The target was a bacterial HTH-type transcriptional regulator.

Target sequence: MSNSSRRAAAARLLKSAALFAALGDGTRLEIVAKLADGSQQSITQLTAGADVTRQAITKHLHVLETAGIVQSTKRGRETLFALQPRSLEEAQRALAAIAVQWDAALGRLKTFVEE

Starting minibinder sequence: SREARRRRLQEKIVAYKQMIDIIFNKKQFAALNIVVTNLKLRELGPGEDPALERRLRRRLARVKQAFADYKEEIKETKEELAETQAALAAV

However plausible they look, all structures and binding effects described here were computed, not measured.

## Candidate 1: F29→L

F29, on the binder's first helix, lay against target Q92, L95, A96, A99 and W102. With F29→L, the candidate ranked level with the starting design, which remained the parent sequence. Leucine reached only L95 and W102, while binder I22, F24 and N25 picked up contacts elsewhere. Those gains may have offset the loss of the broad aromatic ring.

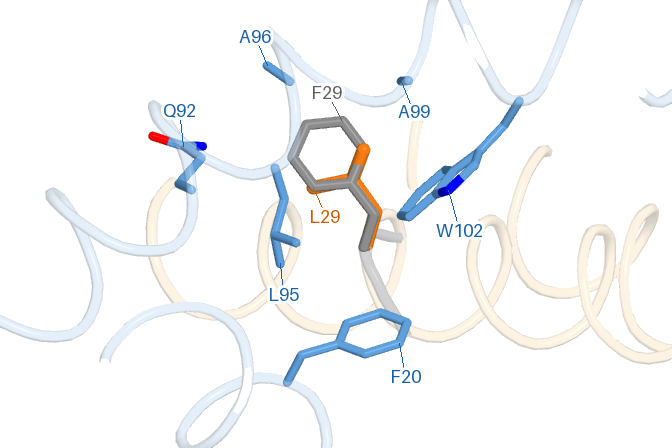
F29→L beside target F20, Q92, L95, A96, A99 and W102, with the old side chain gray, the new one orange and target residues blue. These views use one predicted model apiece and draw its polar contacts as dashes; a bond that most other predictions lack is treated as absent in the text.

## Candidate 2: E11→L and N33→G

E11→L replaced a glutamate resting on target F112, and N33→G removed a side chain hydrogen-bonded to target Q92. The ranking hardly moved, and neither substitution was kept. Leucine still met F112, whereas glycine only grazed Q92. That hydrogen bond seemed dispensable, although opposing effects of the two substitutions could have cancelled.

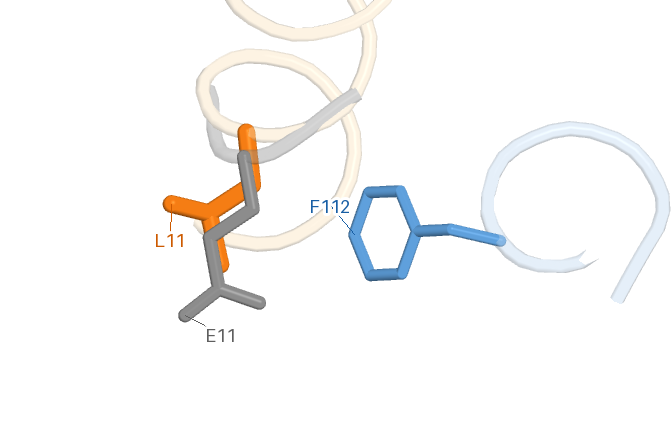
E11→L next to target F112.

## Candidate 3: N38→G and L39→W

Further along the first helix, N38→G removed a side chain that just brushed target A36, and L39→W enlarged one touching target A36, L83 and P85. The pair ranked about even with the parent sequence and was dropped. Glycine stayed marginal, and tryptophan held only P85, suggesting that this patch had little use for a larger ring.

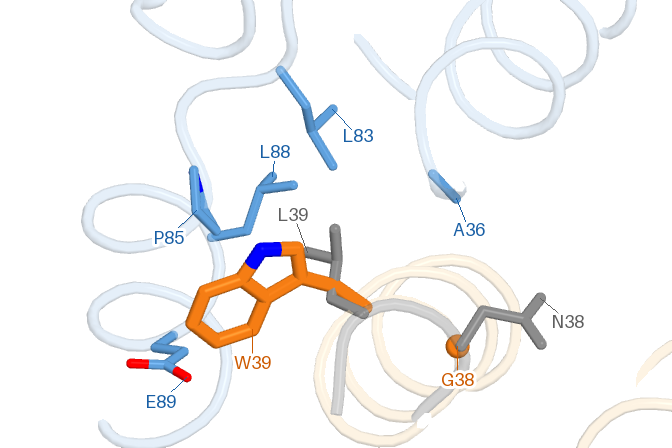
L39→W and N38→G near target A36, L83, P85, L88 and E89.

## Candidate 4: Y16→I and I23→H

Binder Y16 leaned on target V113, and binder I23 on target L106. Combining Y16→I with I23→H made no real difference to the rank, so the parent sequence stood. Both new residues kept the same partners, though binder E73 lost its salt bridge to target K110. These positions appeared to tolerate quite different side chains.

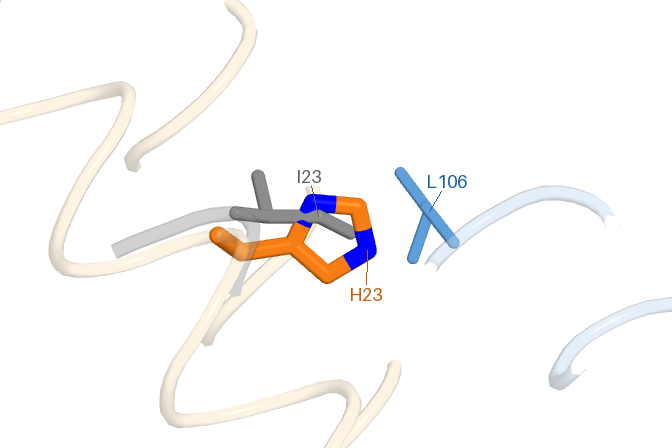
I23→H beside target L106.

## Candidate 5: M19→Y

M19→Y put an aromatic ring where a flexible methionine had nestled among target L106, L109, K110 and V113. This candidate ranked neither higher nor lower and was set aside. Tyrosine retained all but V113, and neighboring contacts shifted in both directions. The ring probably covered this largely nonpolar stretch about as well as methionine had.

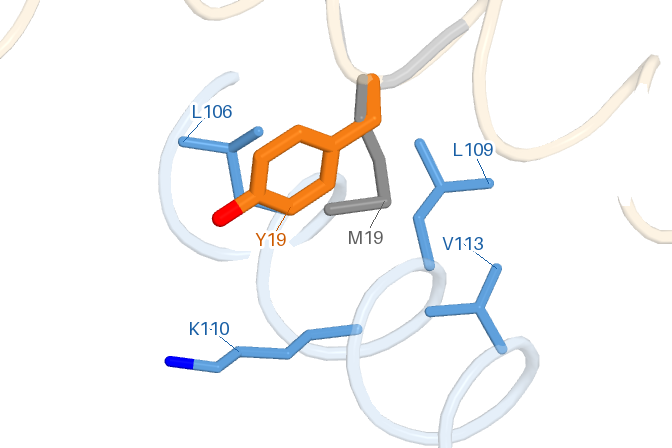
M19→Y among target L106, L109, K110 and V113.

## Candidate 6: Q28→L and V63→L

Q28→L replaced a first-helix glutamine that touched target F20 and hydrogen-bonded to the backbone of target F20 and L23. It came with V63→L on the second helix, where valine had no lasting contact with the target. The candidate ranked far higher and became the parent sequence, carrying both substitutions forward.

Binder L28 settled among target F20, L23, L29 and L95, while binder L63 stayed off the interface. Burying an amide costs it its interactions with water, so leucine may have suited this hydrophobic pocket better even without the hydrogen bonds. That made position 28 the likelier source of the gain, but neither substitution was tested alone, and V63→L could have helped the binder's own fold.

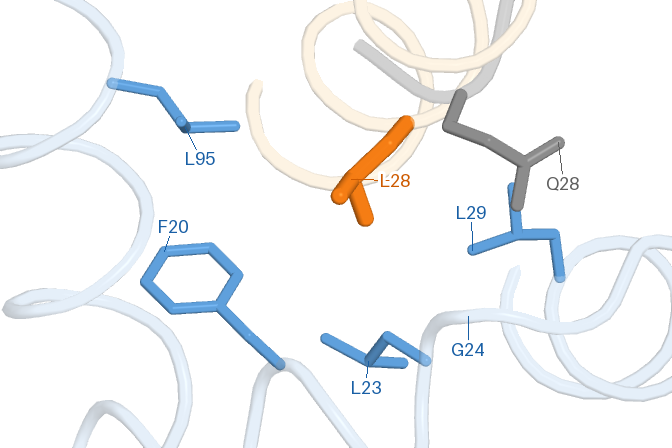
Q28→L with target F20, L23, G24, L29 and L95.

## Candidate 7: F29→L

F29→L came up again in the new parent sequence, where the ring still spanned target Q92, L95, A96, A99 and W102. The rank was essentially unchanged, and phenylalanine stayed. Leucine touched L95, A96 and W102, and salt bridges appeared from binder E43 to target R86 and from binder K71 to target E30. In both backgrounds, a smaller hydrophobic residue seemed sufficient here.

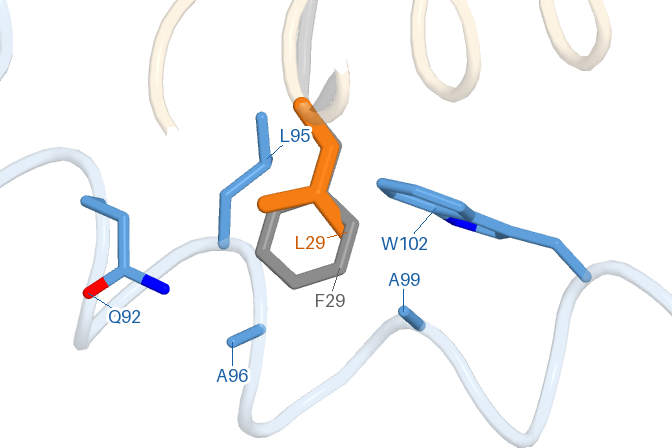
F29→L facing target Q92, L95, A96, A99 and W102.

## Candidate 8: L28→K and A31→R

L28→K and A31→R introduced positive charges about a helical turn apart. The leucine had occupied the pocket of target F20, L23, L29 and L95, while the alanine had no consistent partner in this parent sequence. Together they ranked far lower and were discarded.

Lysine left the pocket and touched only target G24. Arginine lay against target L29 and formed a salt bridge with target E30, but binder F24 lost its hold on target G24, D25 and L29. Vacating a hydrophobic pocket plausibly cost more than a salt bridge could repay, although the arginine may have done harm of its own.

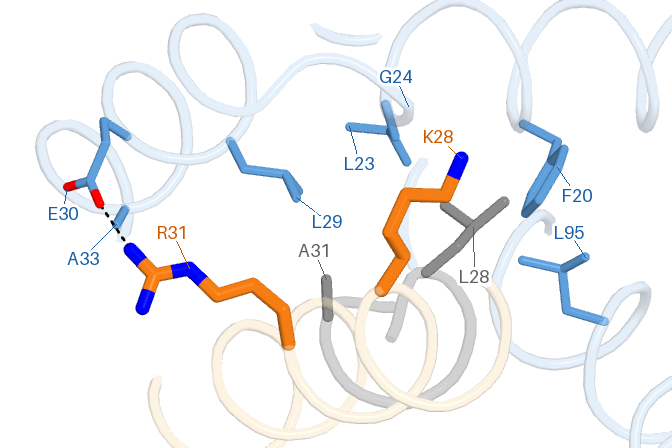
L28→K and A31→R near target F20, L23, G24, L29, E30, A33 and L95.

## Candidate 9: F67→I

From the binder's second helix, F67 reached over to target L29, E30 and A33. On its own, F67→I ranked much lower than the parent sequence and was rejected. Isoleucine made no sustained contact with the target, and binder F24 and K27 also came away from target L29. Hydrophobicity alone was apparently not enough: the position seemed to need the ring's reach, perhaps also to brace nearby first-helix residues.

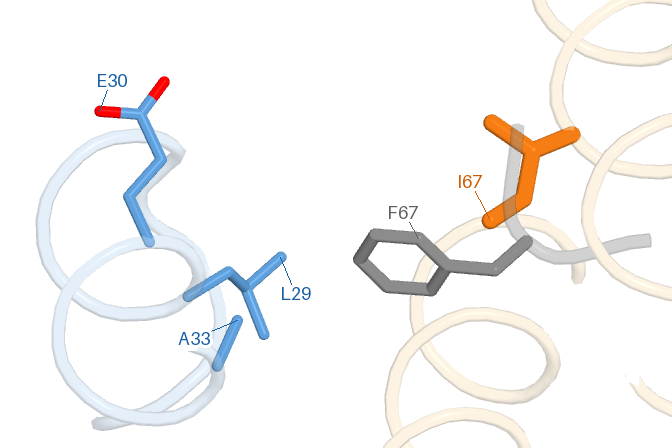
F67→I opposite target L29, E30 and A33.

## Candidate 10: K27→W

K27→W exchanged a first-helix lysine that lay along target L29 and formed a salt bridge with target E30. It ranked higher and was adopted into the parent sequence. Tryptophan covered target G26 and L29, while binder K71 took up a salt bridge with E30. Because glycine has no side chain, G26 may have offered an open surface for the flat indole ring, adding packing while E30 still had a charged partner.

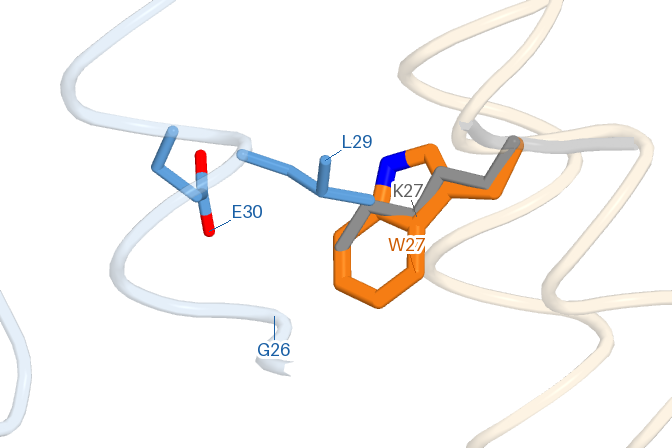
K27→W beside target G26, L29 and E30.

## Candidate 11: A15→V

A15→V enlarged a small binder residue that touched target F112. The result ranked alongside the parent sequence and was not retained. Valine reached target L109 and V113 as well as F112, but binder Q18 lost its contact with L109. The extra bulk may have redistributed packing more than it added any.

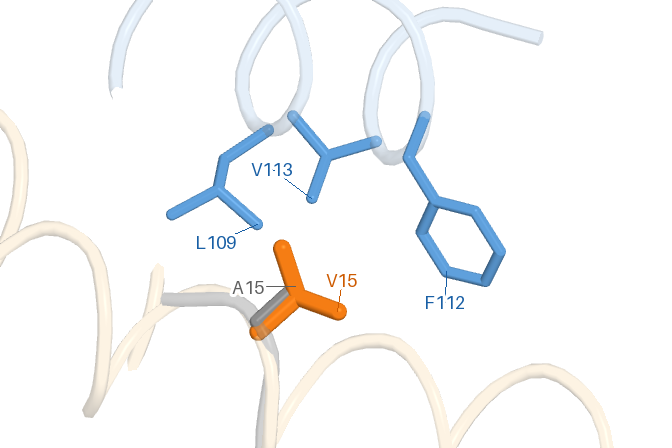
A15→V with target L109, F112 and V113.

## Candidate 12: K12→W

Binder K12 rested against V113, near the target's C-terminus. After K12→W the rank stayed roughly where it was, so lysine remained. Tryptophan met both F112 and V113 of the target, while binder M19 slipped off V113. As at position 15, one residue's gain appeared to come at a neighbor's expense.

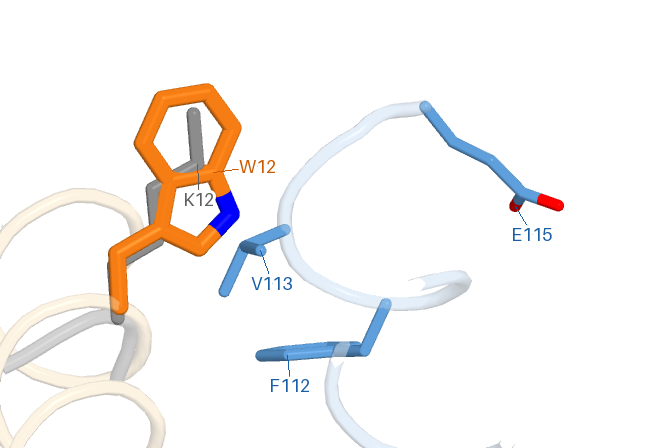
K12→W near target F112, V113 and E115.

## Candidate 13: L32→F and N38→R

L32→F enlarged a leucine seated against target L88, A91 and Q92. N38→R replaced an asparagine that by now touched target A36 and D37 and hydrogen-bonded to the A36 backbone. A far lower rank followed, and the parent sequence was kept.

Phenylalanine held the leucine's partners and added target L23, but arginine found no stable partner, and binder F24 separated from target G24, D25 and L29. The larger ring may have wedged the surfaces apart, the lost asparagine contacts may have mattered, or both.

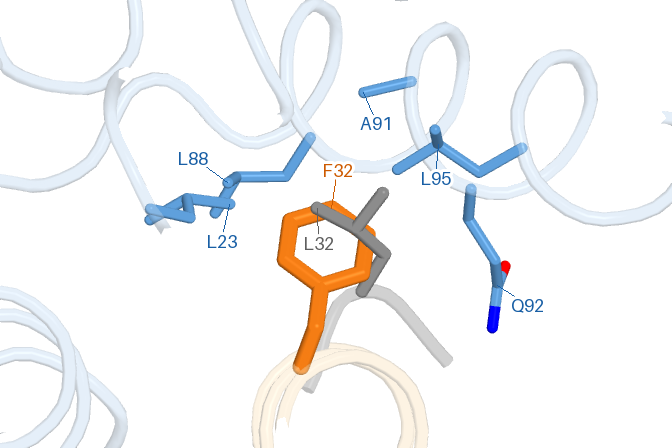
L32→F among target L23, L88, A91, Q92 and L95.

## Candidate 14: N25→M and F67→W

N25→M altered a binder residue touching target W102, and F67→W expanded the ring lying on target L29, E30 and A33. This combination ranked lower and went no further. Methionine kept W102 and added target L95, whereas tryptophan kept E30 and A33 but lost L29. Since isoleucine at position 67 had also lost L29, a poorer fit there was a reasonable suspect, though methionine could not be cleared.

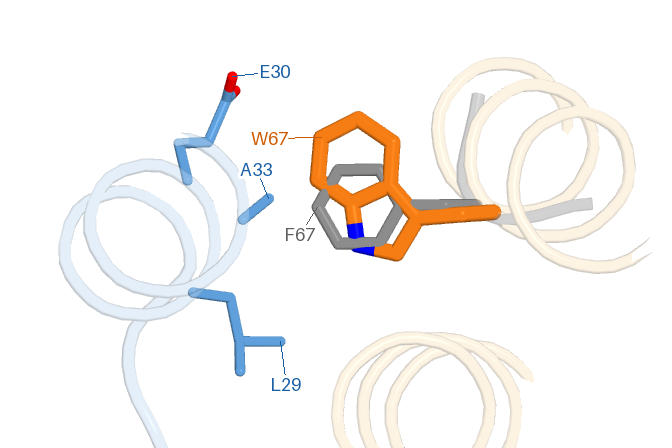
F67→W facing target L29, E30 and A33.

## Candidate 15: Q18→F

Q18→F swapped a polar binder residue next to target L109 for an aromatic one. No appreciable change in rank resulted, and glutamine stayed. Phenylalanine touched the same leucine and nothing more, so it probably buried little additional target surface.

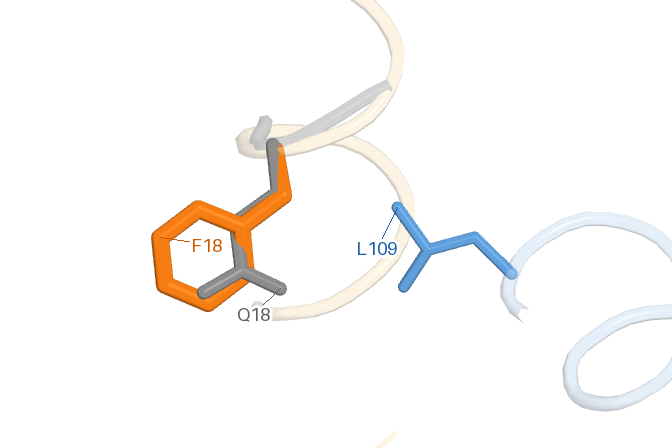
Q18→F next to target L109.

## Candidate 16: E11→V and K26→I

E11→V replaced the glutamate on target F112, while K26→I replaced a lysine that touched target W102 and formed a salt bridge with target D103. The candidate ranked on a par with the parent sequence, and neither substitution was carried forward. Valine and isoleucine preserved the contacts with F112 and W102, respectively, but the salt bridge disappeared. It may have contributed little, as is common for ion pairs exposed to water.

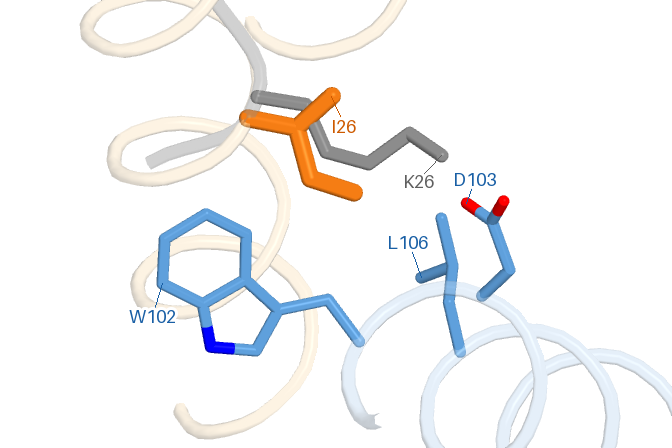
K26→I near target W102, D103 and L106.

## Candidate 17: K26→Q and E73→K

K26→Q neutralized the lysine that lay on target W102 and paired with target D103. On the second helix, E73→K reversed the charge paired with target K110. The rank held about steady, leaving the parent sequence in place. Glutamine kept W102 and hydrogen-bonded to D103, while the new lysine merely skimmed target L106. Neither salt bridge looked essential.

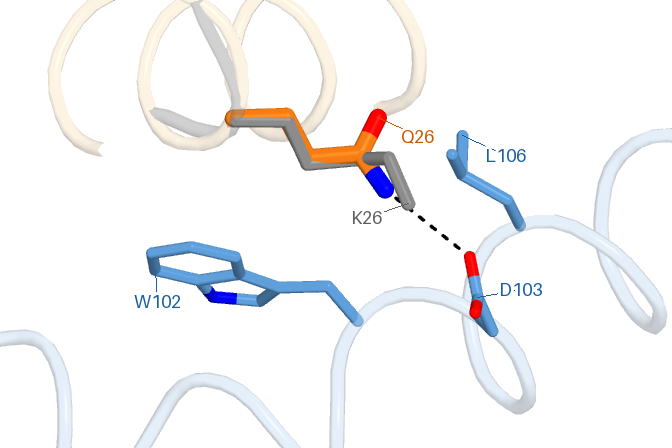
K26→Q with target W102, D103 and L106.

## The resulting design and what the predictions favored

Candidate 10 was the best overall. Carrying K27→W, Q28→L and V63→L, it ranked far higher than the starting design, and its interface was predicted with confidence.

Final sequence: SREARRRRLQEKIVAYKQMIDIIFNKWLFAALNIVVTNLKLRELGPGEDPALERRLRRRLARLKQAFADYKEEIKETKEELAETQAALAAV

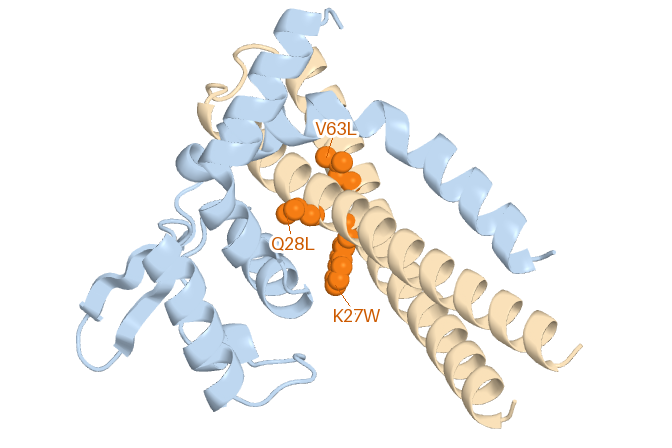
The whole final complex, with the target pale blue, the binder pale orange and the side chains changed by K27→W, Q28→L and V63→L as orange spheres.

The predictions favored well-fitted hydrophobic side chains around target L29. On the binder, that meant leucine at 28 in the pocket lined by target F20, L23, L29 and L95, tryptophan at 27 over target G26, and phenylalanine at 67 reaching target L29, E30 and A33. Only positions 27 and 67 among these were tested alone. Binder F24 was never substituted, but it lost target D25 and L29 in every large drop, so its seating looked worth protecting.

Along target W102 to V113, the models accepted varied binder side chains that maintained the packing. Extra bulk there brought no predicted gain, and the salt bridges to target D103 and K110 appeared optional. Binder position 29 took either phenylalanine or leucine.

The clearest thing to avoid was a shorter, branched residue at binder position 67. The predictions also disfavored three pairings on the binder: positive charges at 28 and 31, phenylalanine at 32 with arginine at 38 in place of leucine and asparagine, and tryptophan at 67 with methionine at 25.